Q: The target is a ChrR-like cupin domain-containing protein from Micromonosporaceae, possibly just one domain of it: MDRLTMLDSAEIDRLPWWPVPGCPGVAAKDLWSAGDQHDALISYRPGCCTPGRPHLTAHQHIWVVAGSAMIAGRTAAAGSYLHVPPRTAHPITAGPQGCLLLQIHRPLPHGGEHPPTLG

The starting binder is a 72-residue minibinder: MTEKERKKLERIEREQDRLSSEVRRLKREILDSEGDPEKRKRLMKEAYAVLQEKAKVNEIKELFVVAVEESQ

Where do they meet?

A: The binder's two helices lie across the target's Glu11, Arg14, Leu15, Pro16, Trp18 and Pro19, the stretch from Asp30 to Asp36, and a loop bearing Leu56 and Thr57. All structures and binding changes here are computed predictions, not observations.

Q: Consider L31F. Does it raise, lower or preserve predicted binding?

A: It lowers it sharply. Leu31, in the binder's first helix, nestles against the target's Glu11, Arg14 and Leu15. Phenylalanine yields no reliable pose, perhaps because its rigid ring is too bulky there.

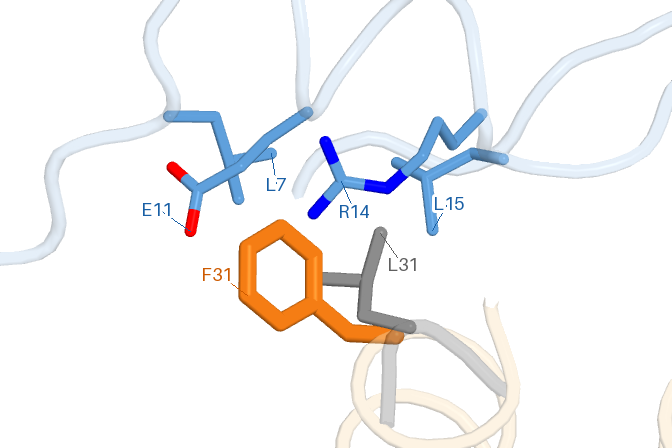
L31F overlaid on the earlier pose, with the old side chain gray, the new one orange, and target Glu11, Arg14 and Leu15 blue. These views use one predicted model apiece and draw its polar contacts as dashes; the discussion ignores those that don't recur across predictions.

Q: Do E34R and K61E together leave the target more firmly bound in the model?

A: No, far less firmly, with no dependable pose. The binder's Glu34, in its connecting loop, forms a salt bridge with target Arg14, and its Lys61, in the second helix, with target Asp36. Both reversals would turn attraction into repulsion, though neither is tested alone.

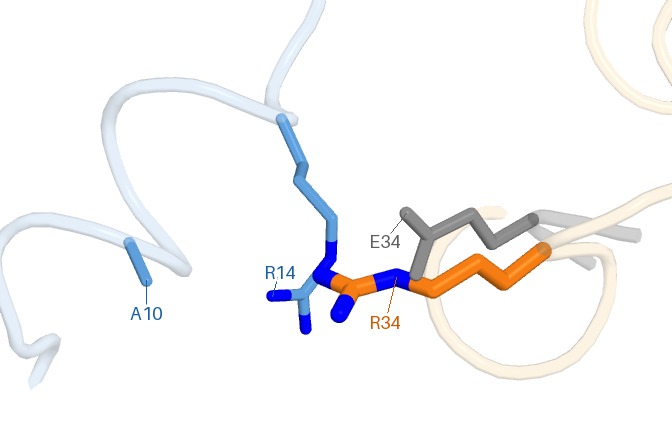
E34R overlaid on the earlier pose, near target Ala10 and Arg14.

Q: True or false: the M44S variant is predicted to bind less tightly than the running best.

A: False; it is predicted to bind more tightly, and becomes the running best. Met44, in the binder's second helix, rests on target Pro16. Serine keeps that contact and adds a backbone hydrogen bond to target Trp18, while the binder's Lys27 and Leu51 gain contacts with target Asp30. A smaller side chain may let the helix settle closer.

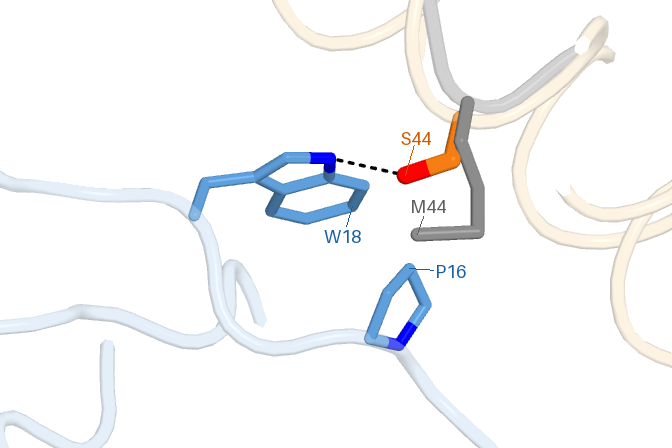
M44S beside target Pro16 and Trp18.

Q: Do Y48E and K54D make the modelled binder stickier?

A: No, much less sticky. In the binder's second helix, Tyr48 lies against target Trp18 and Pro19, and Lys54 hydrogen-bonds to the backbone of target Gly35. No trustworthy pose emerges. Losing the ring or adding negative charge to an acidic site could be responsible.

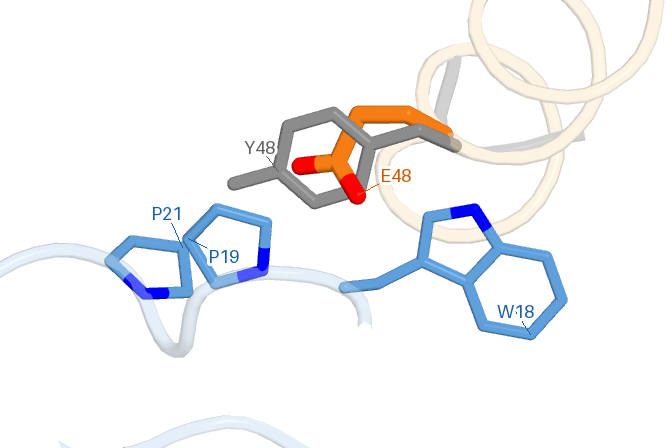
Y48E overlaid on the earlier pose, near target Trp18, Pro19 and Pro21.

Q: I only have budget for variants expected to improve binding. Does N58V qualify?

A: It doesn't; predicted binding drops steeply. The binder's Asn58, in the second helix, sits against target Asp36. Valine gives no convincing pose, possibly because a branched, nonpolar group is a poor neighbour for a carboxylate.

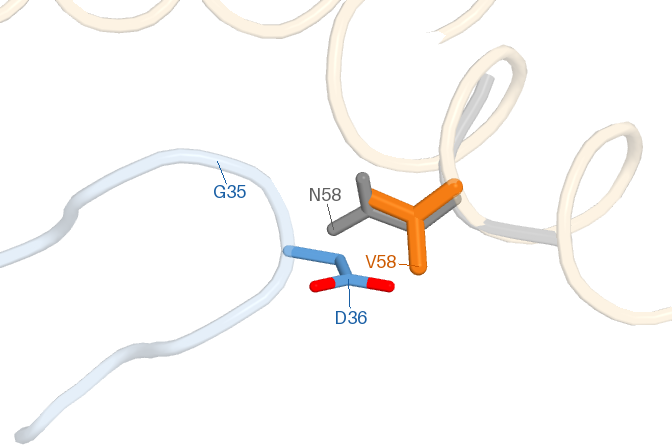
N58V overlaid on the earlier pose, near target Gly35 and Asp36.

Q: What is the expected binding outcome of R24E?

A: Probably improved binding, so the edit is carried forward. At this first-helix position, arginine and glutamate both hydrogen-bond to the backbone of target Ser33. The binder's Ser20 gains contact with Ser33, but its Lys27 and Lys54 lose hydrogen bonds, and Glu24 sits near the like-charged target Asp30. The contacts don't readily explain the gain.

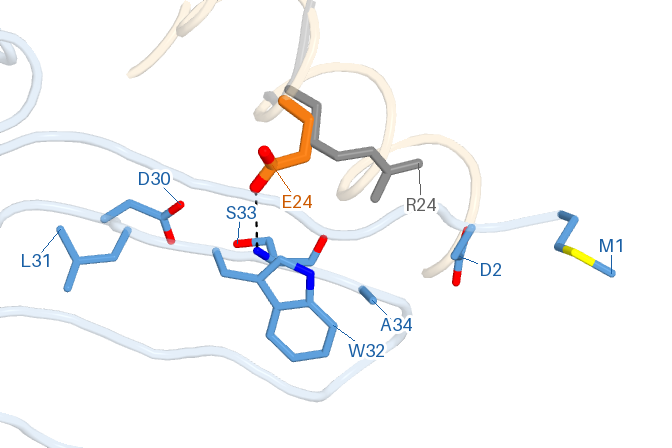
R24E beside the target stretch from Asp30 to Ala34.

Q: Consider E24K with A47V. Do they raise, lower or preserve predicted binding?

A: They lower it greatly. The binder's Lys24 has no stable contact, giving up the bond to target Ser33, and its Ser20 and Lys27 lose packing. Val47, in the second helix, touches target Trp18 as alanine did. The lost contacts may matter, but either edit could be the cause.

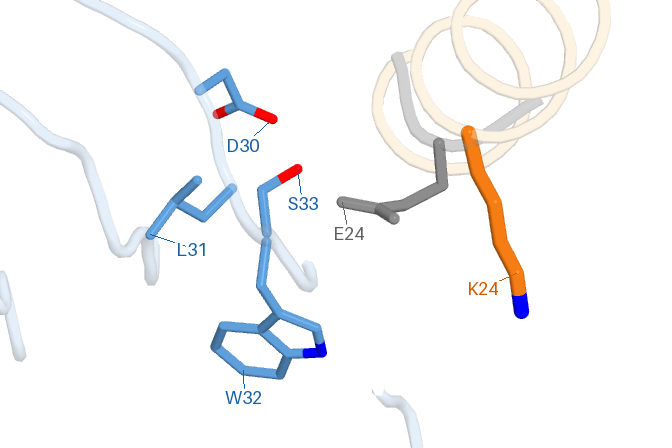
E24K beside target Asp30, Leu31, Trp32 and Ser33.

Q: Does M1S leave the target more firmly bound in the model?

A: No, about as firmly, and it is not kept. Neither residue at the binder's N-terminus makes lasting contact with the target.

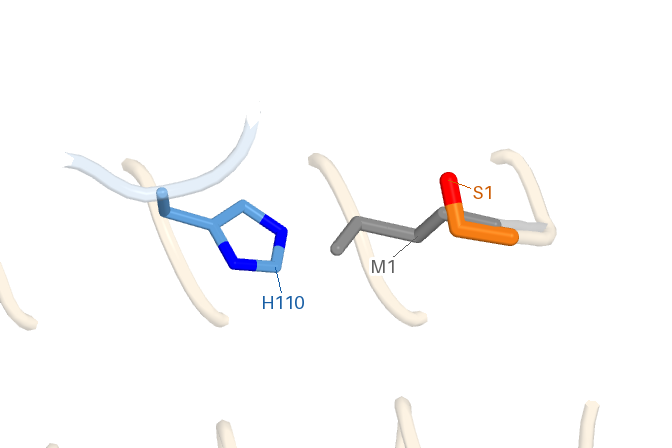
M1S shown with target His110.

Q: True or false: I30V is predicted to bind less tightly than the running best.

A: True, the prediction is weaker binding. The binder's Ile30, late in the first helix, leans on target Pro16. The shorter valine only grazes Pro16 and Arg14, and the binder's Ser44 loses a hydrogen bond to target Trp18. Isoleucine's extra carbon seems to provide useful reach.

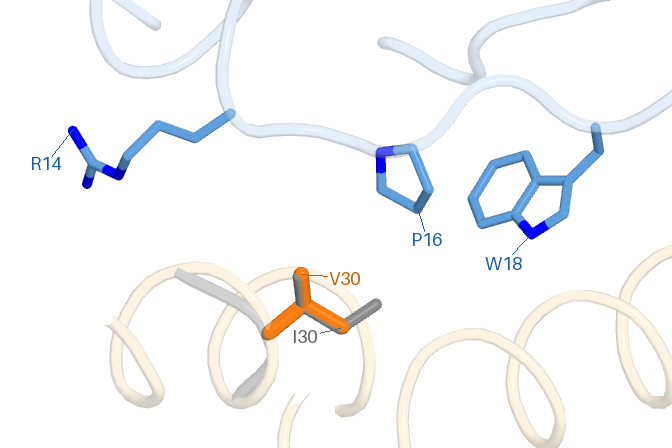
I30V beside target Arg14, Pro16 and Trp18.

Q: Does Y48H make the modelled binder stickier?

A: No, about equally sticky, so tyrosine stays. Histidine keeps the contact with target Trp18 but loses tyrosine's packing and hydrogen bond with Pro19. The binder's Ser44 and Ala47 lose their Trp18 contacts, while its Lys54 gains a bond to the backbone of target Gln37. A ring against Trp18 may be enough.

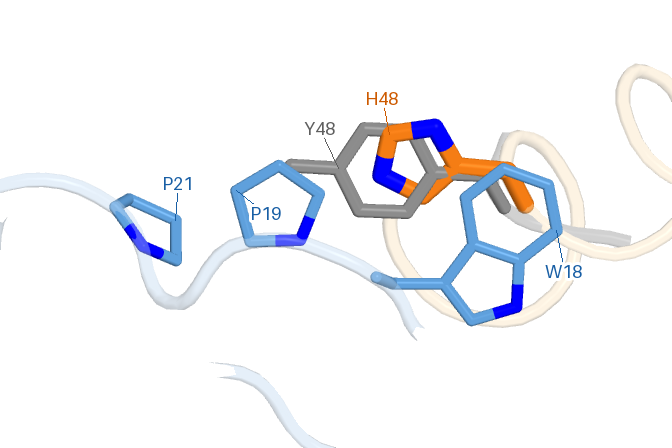
Y48H beside target Trp18, Pro19 and Pro21.

Q: Does V23E qualify for my budget of predicted improvements?

A: It doesn't; predicted binding goes down. The binder's Val23, in the first helix, only brushes target Asp30 and Ser33. Glutamate hydrogen-bonds to Ser33 but presses its charge against Asp30, and the binder's Lys27 loses its salt bridge there. That loss plausibly outweighs the new bonds.

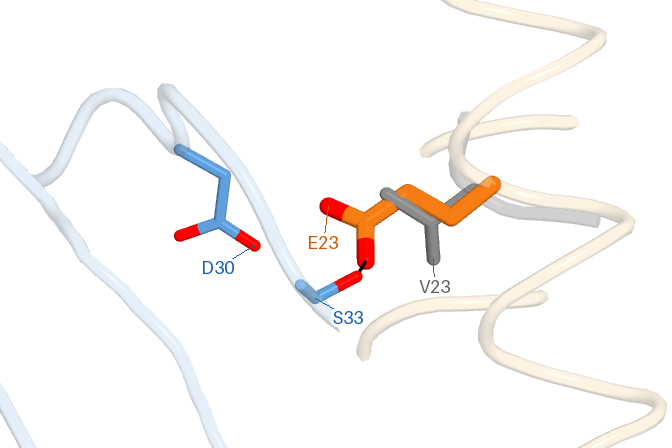
V23E beside target Asp30 and Ser33.

Q: What is the expected outcome of S20N with Y48V?

A: Probably much diminished binding. In the binder's first helix, Asn20 keeps serine's bond to the backbone of target Gly35 but loses packing on Ser33 and Ala34. Val48 touches target Trp18 but not Pro19. The binder's Gln16 and Glu24 also lose contacts. Both helices seem to fit less well, and neither edit can be singled out.

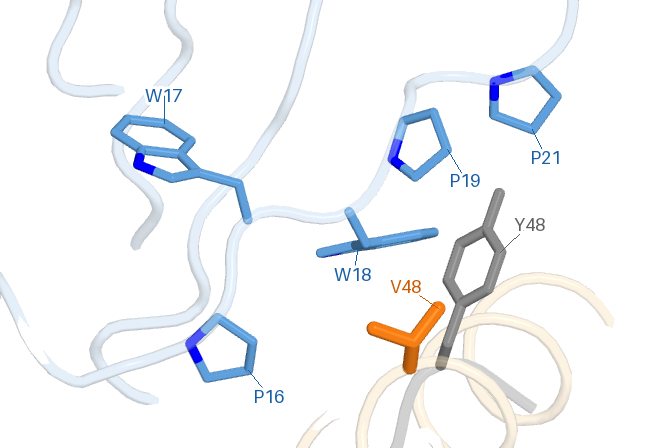
Y48V beside target Pro16, Trp18 and Pro19.

Q: Consider K27M. Does it raise, lower or preserve predicted binding?

A: It lowers it heavily. The binder's Lys27, in the first helix, lies along target Leu15, forms a salt bridge with Asp30 and hydrogen-bonds to the backbone of Leu31. Methionine touches both leucines but makes neither polar link, and the pose shifts. The charged tip appears to anchor this helix.

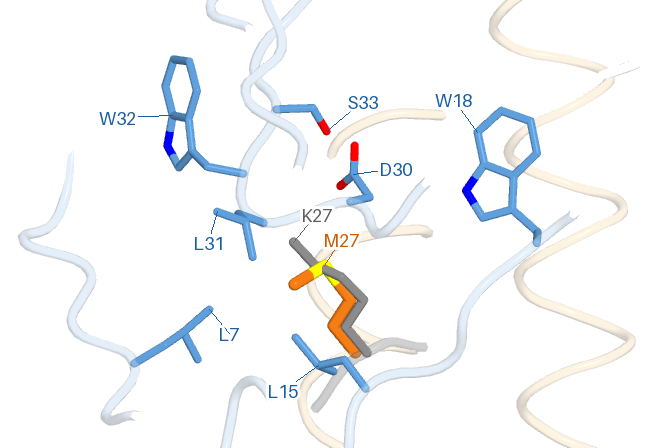
K27M beside target Leu15, Asp30 and Leu31.

Q: Does E62K leave the target more firmly bound in the model?

A: No, far less firmly. The binder's Glu62, in the second helix, hydrogen-bonds to the backbone of target Leu56 and Thr57. Lysine holds no stable contact, probably because it cannot accept hydrogen bonds from backbone amides as a carboxylate can.

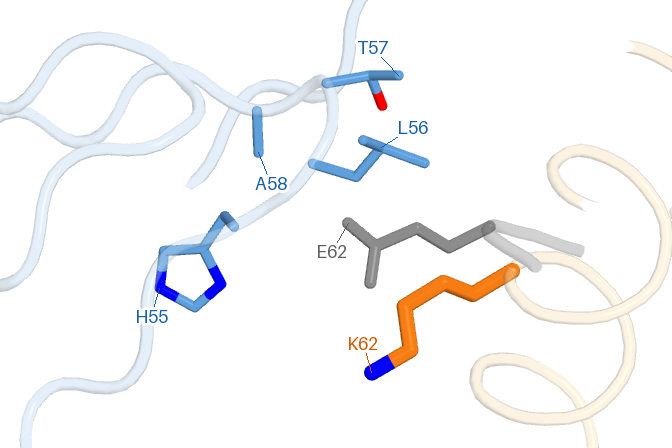
E62K beside target His55, Leu56 and Thr57.

Q: True or false: A47G with K54L is predicted to bind less tightly than the running best.

A: False; predicted binding is tighter, and both edits are carried forward. The binder's Gly47 only skims target Trp18, where alanine packed. Leu54 grazes target Gly35, where lysine lightly touched several residues. The binder's Ser20 gains packing on Gly35, while its Leu51 loses target Asp30. These small changes don't clearly explain the gain or assign it to either edit.

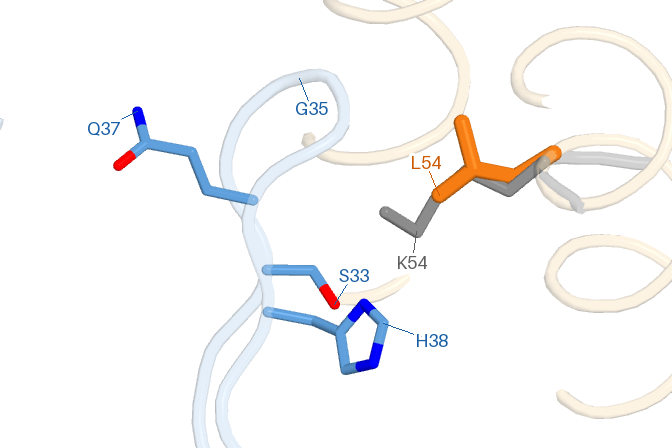
K54L beside target Ser33, Gly35, Gln37 and His38.

Q: Do E24Q and E62D make the modelled binder stickier?

A: No, less sticky. The binder's Gln24 removes the like-charge pairing, hydrogen-bonds to target Asp30 and Ser33, and touches Trp32. Its Asp62 bonds to target Thr57 but loses glutamate's backbone bonds and Leu56 packing. The shorter acid may fall short of that loop, though the edits aren't separated.

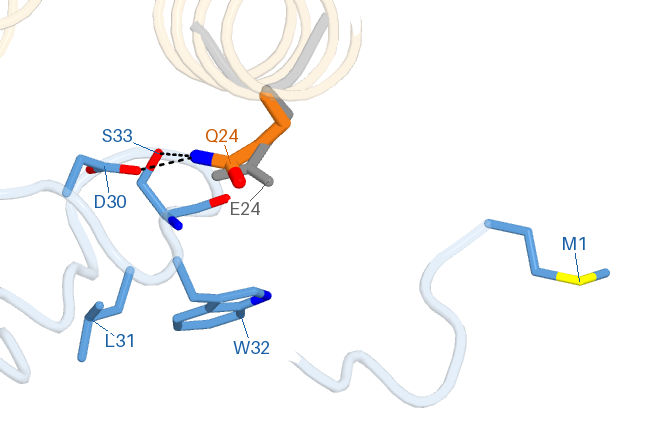
E24Q beside target Asp30, Trp32 and Ser33.

Q: Do E34V and E69P qualify as a predicted improvement?

A: They don't; predicted binding falls far, with no credible pose. Valine cannot keep Glu34's salt bridge to target Arg14. Proline removes the hydrogen bond from the binder's Glu69 to target His110 and may distort the second helix's end. Either could account for the drop.

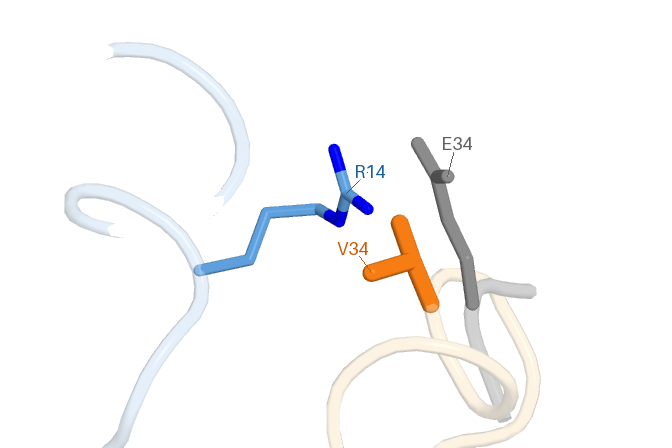
E34V overlaid on the earlier pose, near target Arg14.

Q: Which design comes out best?

A: The one carrying R24E, M44S, A47G and K54L, with a confidently modelled interface and far better predicted binding than the start: MTEKERKKLERIEREQDRLSSEVERLKREILDSEGDPEKRKRLSKEGYAVLQELAKVNEIKELFVVAVEESQ

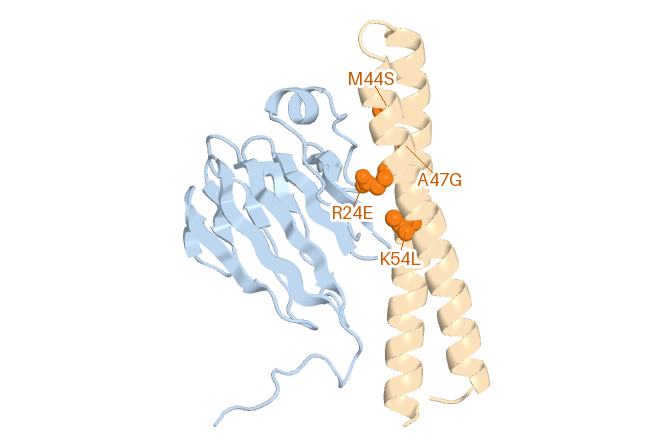
The final complex, with the target pale blue, the binder pale orange and the side chains that differ from the start as orange spheres.

Q: What does this target want from a binder?

A: The predictions favor a lysine at binder position 27 for target Asp30, glutamate at 62 for the Leu56 and Thr57 backbone, and asparagine over valine at 58 beside Asp36. They favor close-fitting Ile30 and Leu31 against the target's Arg14 to Pro16 stretch, a small Ser44 near Pro16, and tyrosine or histidine at 48 against Trp18.

They also favor Glu24 over arginine, and Gly47 with Leu54 as a pair, for less clear reasons. The binder's Ser20, Glu34, Lys61 and Glu69 look worth keeping, though that rests on paired edits. They disfavor phenylalanine at 31, a shorter side chain at 30, glutamate at 23, and removing or reversing the charges that anchor the helices.